User: The target is an HTH merR-type domain-containing protein from Enterococcus.

Target sequence: MNISQVAENFDLTPATLRYYEKIGLIPDIQRKNGVRNYNAQDLDWIEFIKCMRSAGLSIESLIDYTRLYHEGPQTADERMKILIKERELLFERYQELKDTLERLDEKIDKYRRGEFSK

Starting nanobody: QVQLVESGGGLVQAGGSLRLSCAASGRIFRIDSMAWFRQAPGKEREFVAAVFYSGRTIYADSVKGRFTISRDNAKNTVFLQMNSLKPEDTAVYYCAALGPDPGRPSGSLSLYWGQGTQVTVSS

Predicted complex (target, then binder):
């Protein structure tokens, strides 16, 4: 798959995909006849990055994860530590949202019972 | 929309210094990285340096030791201090910013570009 097709599929621009590669957010893409040729693993990686970014994981942690993954299986423990740390940060944000929803539910519940304040 | 405005370009003699700056404005929630690219006449646009929100940096080999990138997160502004300038550094320098597009709820980041500023290094 060429860069234009990938960009369209992921709602990105070719410039953004090239920058992802330059900063190490995705691994170096193989060339075929001088043109970037994305394989199935590359597409899975881009989807993984997109998913993690939408969950709020830091771009820098994902760059470190990508580098370590490329270095090989001996880095598995380091990669797991990155994911555990990001999971903990995500869980904290989840708890904050949960607390906010509970407060909102309490306010809504008061309105449903007719307990209005000015 | 996000707007990037570069400044600090100009004419300088070889061995001299210039400092570029670029301010990001508009509806941008967070800028994950800011970068400088350059394009010399008849050549493709090339990466110069990037700086992340944490202050972590990446440099092209051709500028390491001569250029320093930095950012002010409060002002969404990136700087490029260019020392020991060479004629081959002559180019239009473009500011770029990577951040979420507030109009798109996807996990994808958008790359925003400035209009560019000319740097000319005379021998």
């Amino acid at each position: 798959m060429n860069i234009s097709q990938v960009a369209e599929n992921f709602d990105l621009t070719p410039a953004t995909l090239r920058y992802y590669e330059k900063i190490g957010l995705i691994p170096d893409i193989q060339r075929k006849n001088g043109v970037r040729n994305y394989n199935a693993q590359d597409l899975d990686w881009i989807e993984f990055i997109k998913c993690m970014r939408s969950a709020g994981l830091s771009i820098e942690s994902l760059i470190d994860y990508t580098r370590l993954y490329h270095e090989g299986p001996q880095t598995a423990d380091e990669r797991m530590k990155i994911l555990i740390k990001e999971r903990e940060l995500l869980f904290e944000r989840y708890q904050e949202l949960k607390d906010t929803l509970e407060r909102l539910d309490e306010k809504i519940d008061k309105y449903r019972r007719g307990e209005f304040s000015k | 929309q996000v707007q990037l405005v570069e400044s600090g370009g100009g004419l300088v003699q070889a061995g001299g210094s210039l400092r570029l700056s670029c301010a990001a404005s508009g509806r941008i929630f967070r800028i994950d990285s800011m970068a400088w690219f350059r394009q010399a006449p008849g050549k493709e646009r090339e990466f110069v340096a990037a700086v992340f929100y944490s202050g972590r940096t990446i440099y092209a080999d051709s500028v390491k030791g001569r250029f320093t990138i930095s950012r002010d997160n409060a002002k969404n502004t990136v700087f490029l201090q260019m020392n020991s300038l060479k004629p081959e550094d002559t180019a239009v320098y473009y500011c770029a910013a990577l951040g979420p597009d507030p109009g798109r709820p996807s996990g994808s980041l958008s790359l925003y570009w400035g209009q560019g500023t000319q740097v000319t290094v005379s021998s």

Advisor: All structures and outcomes here are computed predictions, so real binding may differ.

User: Numbering each chain sequentially, the first variant has serine in place of Phe29 in CDR1 and glutamate in place of Pro100 in CDR3. Neither original residue keeps steady contact with the target. Is it correct to say that this variant is predicted to outperform the start?

Advisor: Correct; it does, and becomes the incumbent, the design that further mutations build on. Neither new residue makes steady contact either, though binder Leu109 now rests against target Tyr20. The effect may be indirect, and neither mutation can be credited alone.

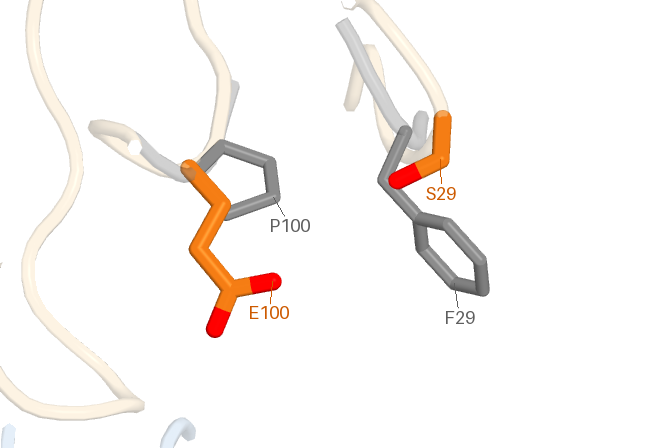
Serine at 29 and glutamate at 100, old side chains gray and new orange, with no target residue (blue in other close-ups) near enough to draw. The close-ups each come from a single predicted structure, whose polar contacts are dashed; the discussion ignores those that don't recur across predictions.

User: Ser110 in CDR3 only grazes target Thr16. Rate tyrosine in its place: helps, hurts, or neutral?

Advisor: It helps predicted binding and is carried forward. Tyr110 lies against target Leu12 and Thr13, so the ring probably covers surface that serine cannot reach.

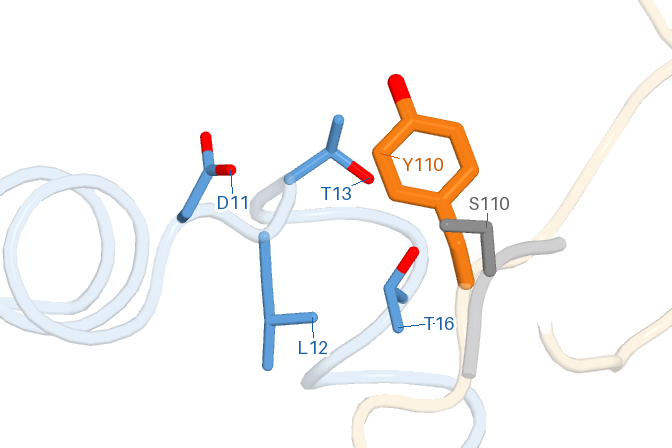
Tyrosine in place of Ser110, with target Asp11, Leu12, Thr13 and Thr16.

User: Leu98 in CDR3 sits against target Tyr19. Does serine in its place strengthen binding?

Advisor: No, predicted binding gets far weaker. The variant has no reliable modelled placement, so its contacts are unknown. A small polar side chain probably cannot replace leucine's hydrophobic contact with the ring.

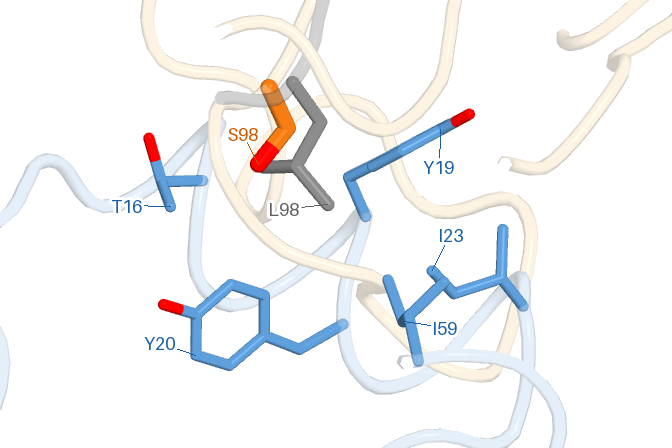
Serine in place of Leu98, laid onto the incumbent's pose, with target Thr16, Tyr19, Tyr20, Ile23 and Ile59.

User: Asp32 in CDR1 forms a salt bridge with target Arg53 and touches target Ile59. Is it correct that tryptophan in its place outperforms the incumbent?

Advisor: Incorrect; it is predicted to do far worse. Trp32 contacts target Arg53, Ser58 and Ile59, but the salt bridge goes, as do hydrogen bonds to target Asp11 and Tyr20. Both lost charge and added bulk may contribute.

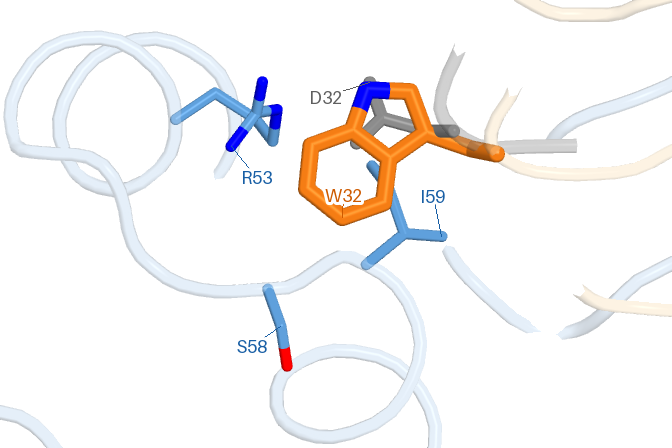
Tryptophan in place of Asp32, with target Arg53, Ser58 and Ile59.

User: The binder's Tyr53, in CDR2, just brushes target Glu60. Does arginine in its place help, hurt, or make no difference?

Advisor: It is predicted to be neutral, so the incumbent stays. Arginine also just brushes Glu60, suggesting that an opposite charge adds little unless it forms a steady pair.

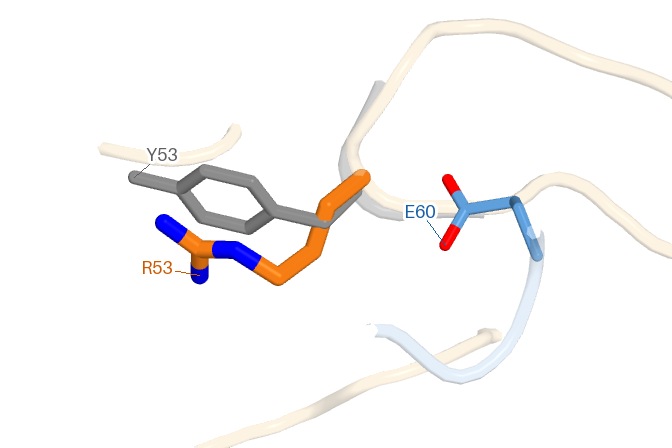
Arginine in place of binder Tyr53, with target Glu60.

User: In CDR3, Gly107 skims target Lys50, Arg53 and Ser54, while Tyr110 covers target Leu12 and Thr13. Does aspartate in place of Gly107, with alanine in place of Tyr110, strengthen binding?

Advisor: No, binding is expected to be much weaker. Neither new residue holds a contact. Two of the incumbent's salt bridges also disappear: binder Glu100 to target Arg53, and binder Arg104 to target Asp11. Losing the ring or glycine's flexibility could be responsible.

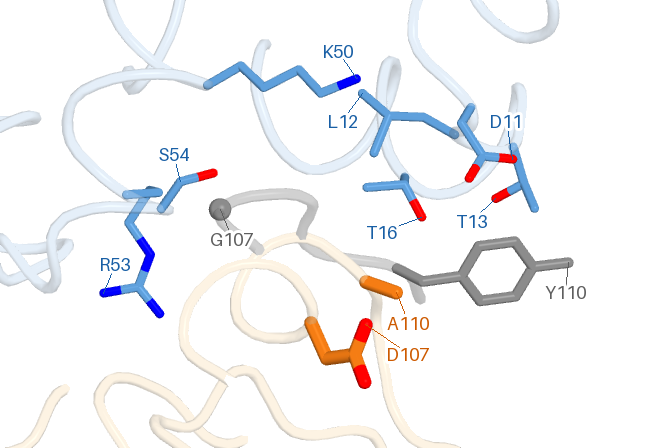
Aspartate at 107 and alanine at 110, with target residues including Leu12, Thr13, Lys50 and Arg53.

User: Leu109 in CDR3 leans on target Tyr20 and Arg53, and its backbone hydrogen-bonds to that tyrosine. Is it correct that valine in its place beats the incumbent?

Advisor: Incorrect; predicted performance is on par, and leucine stays. Valine keeps the same contacts, so a smaller hydrophobic side chain appears sufficient.

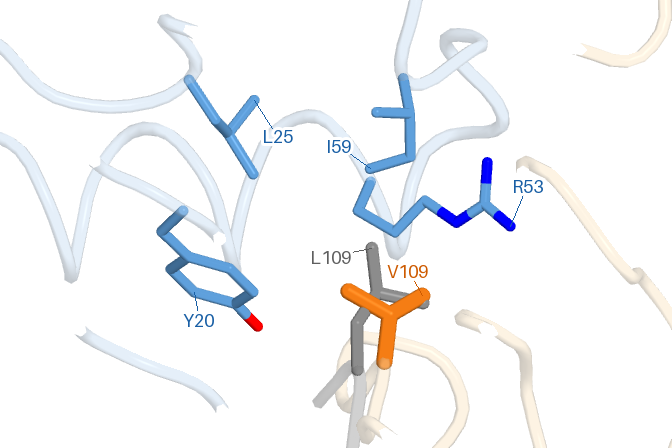
Valine in place of Leu109, with target Tyr20, Leu25, Arg53 and Ile59.

User: Ser33 in CDR1 hydrogen-bonds to target Tyr19, and binder Tyr110 meets target Leu12 and Thr13. How does asparagine in place of Ser33, with alanine in place of Tyr110, rate?

Advisor: The pair hurts predicted binding greatly. Asn33 keeps the hydrogen bond and also presses against Tyr19, while Ala110 scarcely reaches target Thr16. The missing ring is a plausible cause, given its earlier benefit, but asparagine may contribute.

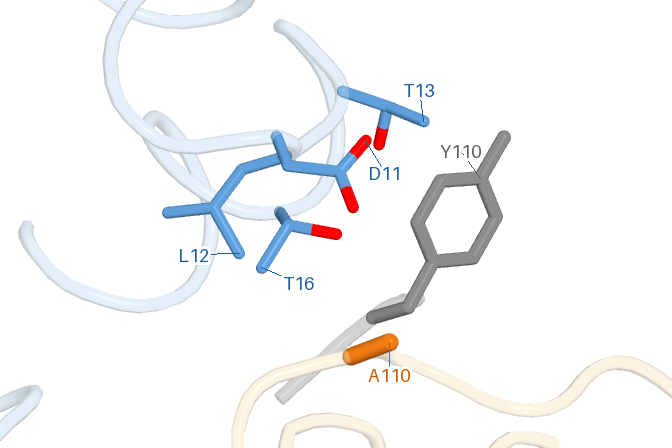
Alanine in place of Tyr110, with target Asp11, Leu12, Thr13 and Thr16.

User: Arg56 in CDR2 lies along target Glu60 and forms a salt bridge with target Asp64. Does leucine there strengthen binding, together with asparagine in place of Leu109, the partner of target Tyr20 and Arg53?

Advisor: No, modelled binding gets far weaker. Leu56 hardly touches Glu60 and loses the salt bridge. Asn109 hydrogen-bonds to Arg53 but gives up Tyr20. Removing a charge pair and making a hydrophobic contact polar could each be costly.

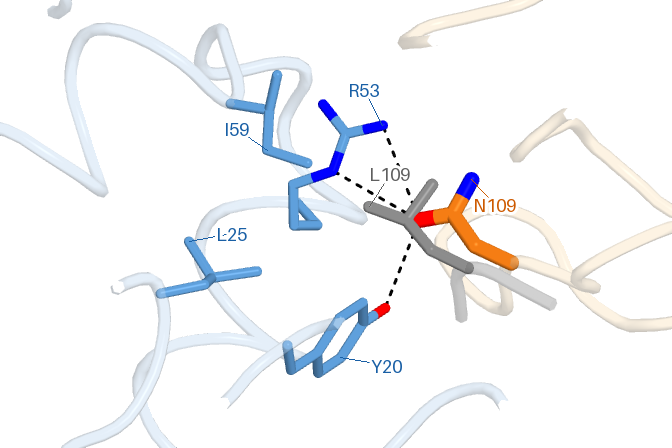
Asparagine in place of Leu109, with target Tyr20, Leu25, Arg53 and Ile59.

User: Take glycine in place of Leu98, which touches target Tyr19, and tryptophan in place of Tyr110, which touches target Leu12 and Thr13. Is it correct that this variant outperforms the incumbent?

Advisor: Incorrect; it falls far behind in the prediction. The binder shifts on the target, Gly98 has no lasting contact, and Trp110 meets target Asp11 instead. Losing Leu98 is a likely cause, as with serine there, though tryptophan's share is unknown.

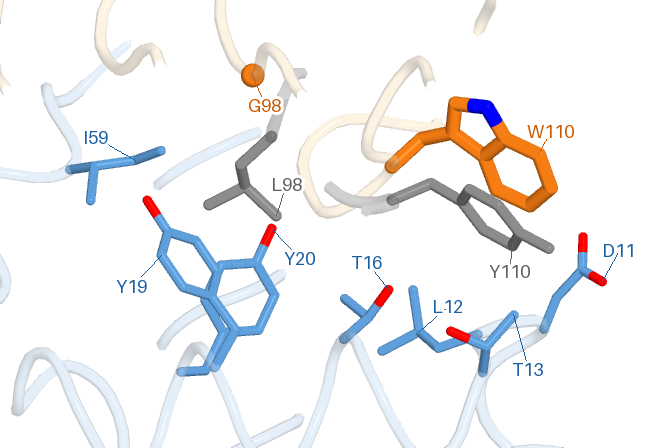
Glycine at 98 and tryptophan at 110, with target residues including Asp11, Leu12, Thr13 and Tyr19.

User: Rate glutamate in place of Asp32, which pairs with target Arg53 and touches target Ile59.

Advisor: Neutral in the prediction, so aspartate stays. Glutamate preserves both contacts. Set beside the tryptophan result, this suggests that the site suits an acidic side chain of either length.

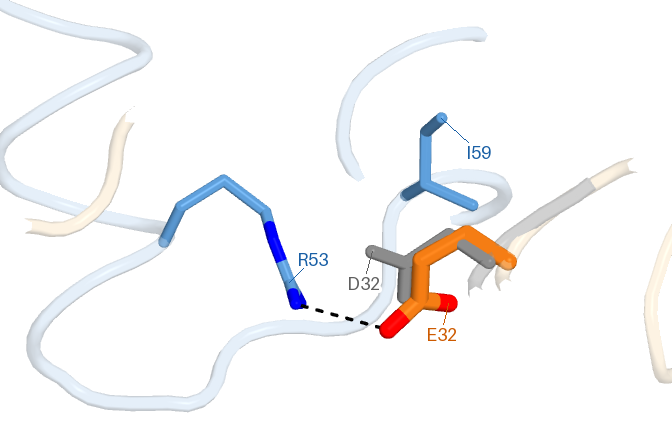
Glutamate in place of Asp32, with target Arg53 and Ile59.

User: Ala35 in CDR1 touches target Tyr19, and binder Leu109 contacts target Tyr20 and Arg53. Does isoleucine in place of Ala35, with asparagine in place of Leu109, strengthen binding?

Advisor: No, computed binding is much weaker. Ile35 still meets Tyr19, but Asn109 only skims target Leu12, Tyr20 and Arg53. Both Asn109 variants loosen the hold on Tyr20 and lose binder Glu100's salt bridge, which casts suspicion on asparagine, although neither tests it alone.

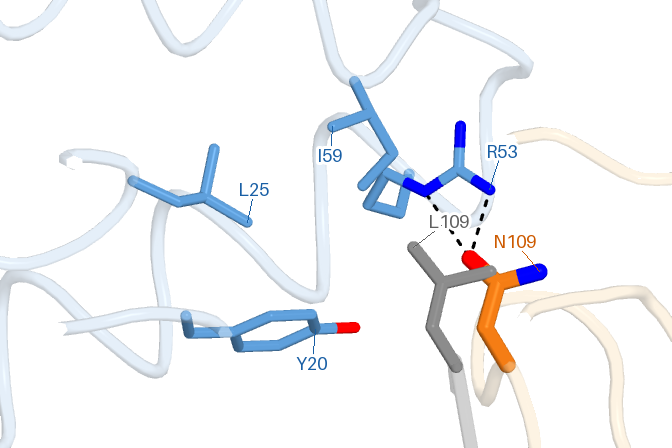
Asparagine in place of Leu109, with target Tyr20, Leu25, Arg53 and Ile59.

User: Arg104 in CDR3 forms a salt bridge with target Asp11 and hydrogen-bonds to its backbone. Is it correct that serine in place of Arg104 beats the incumbent?

Advisor: Incorrect; the two are predicted to be on par, and arginine stays. Ser104 has no steady contact, so those bonds seem dispensable, perhaps because water competes for them.

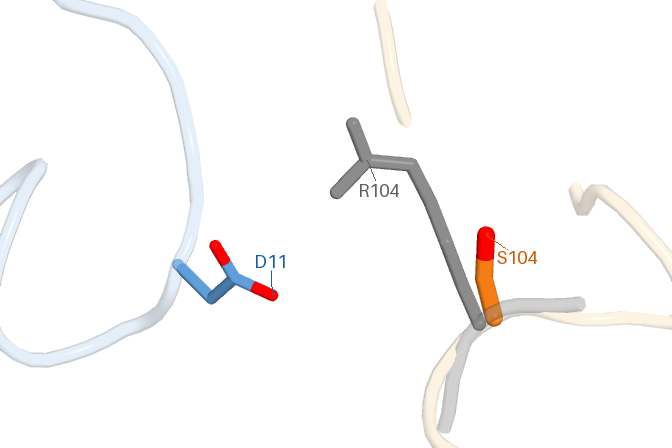
Serine in place of Arg104, with target Asp11.

User: Arg30 in CDR1 sits near the like charge of target Arg53, and Phe52 in CDR2 nestles against target Ile23, Ile59, Glu60 and Ile63. Rate histidine in place of Arg30 with tyrosine in place of Phe52.

Advisor: Together they hurt predicted binding severely. His30 makes no steady contact, and Tyr52 keeps Glu60 and Ile63 but loses Ile23 and Ile59. Its hydroxyl may suit this hydrophobic patch poorly, but the mutations' effects cannot be separated.

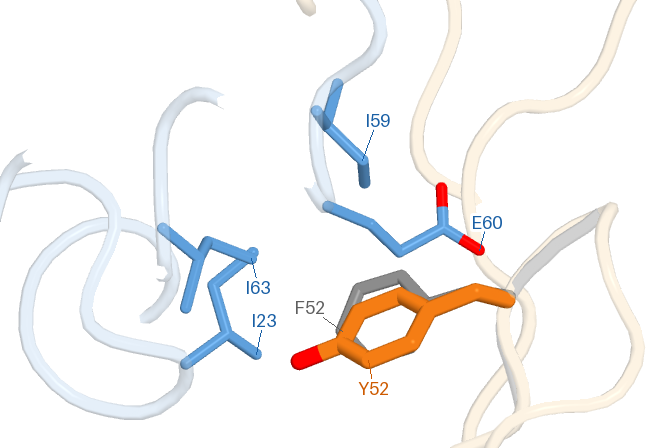
Tyrosine in place of Phe52, with target Ile23, Ile59, Glu60 and Ile63.

User: The binder's Ser54, in CDR2, hydrogen-bonds to target Glu60 through both backbone and side chain. Does threonine in its place strengthen binding?

Advisor: No, predicted binding stays about the same, and serine is kept. Threonine makes the same bonds, presumably because it also carries a hydroxyl.

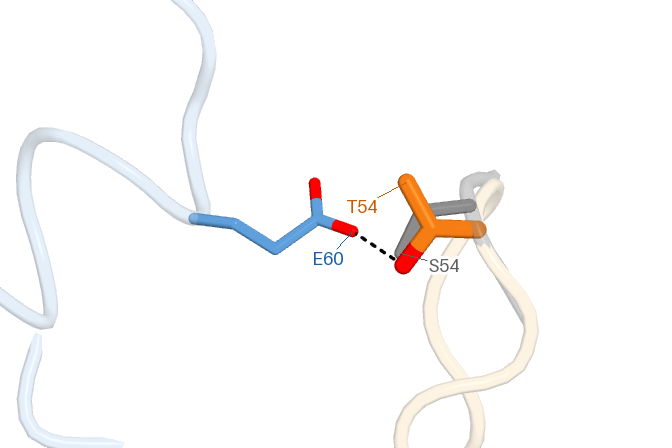
Threonine in place of binder Ser54, with target Glu60.

User: Which design is best overall?

Advisor: The one with serine in place of Phe29, glutamate in place of Pro100 and tyrosine in place of Ser110. It is predicted to bind far better than the start, with moderate confidence in its modelled interface.

Final sequence: QVQLVESGGGLVQAGGSLRLSCAASGRISRIDSMAWFRQAPGKEREFVAAVFYSGRTIYADSVKGRFTISRDNAKNTVFLQMNSLKPEDTAVYYCAALGEDPGRPSGSLYLYWGQGTQVTVSS

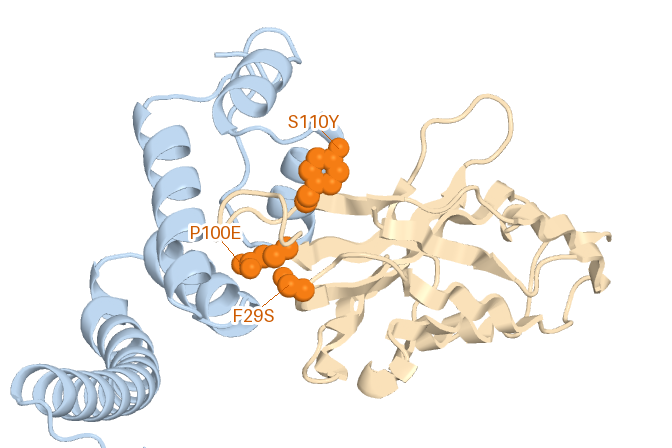
The final complex, target pale blue and binder pale orange, with side chains that differ from the start as orange spheres.

User: What does this target want from a binder?

Advisor: The predictions favor hydrophobic cover for target Tyr19, from binder Leu98 alongside Ala35, Phe37, Phe47 and Leu111, with a hydrogen bond from Ser33. They also favor tyrosine at binder 110 against target Leu12 and Thr13, leucine or valine at 109 against target Tyr20, and aspartate or glutamate at 32 facing target Arg53, which binder Glu100 also pairs with.

In CDR2, serine or threonine at 54 suits target Glu60. The best design also keeps Phe52 on the target's isoleucine patch and Arg56 beside target Asp64, though evidence for those two comes from paired mutations. Binder positions 53 and 104 appear more forgiving.

The predictions argue most directly against serine at 98 and tryptophan at 32. Less certainly, because other mutations accompany them, they disfavor glycine at 98, asparagine at 109, alanine at 110 and tyrosine at 52.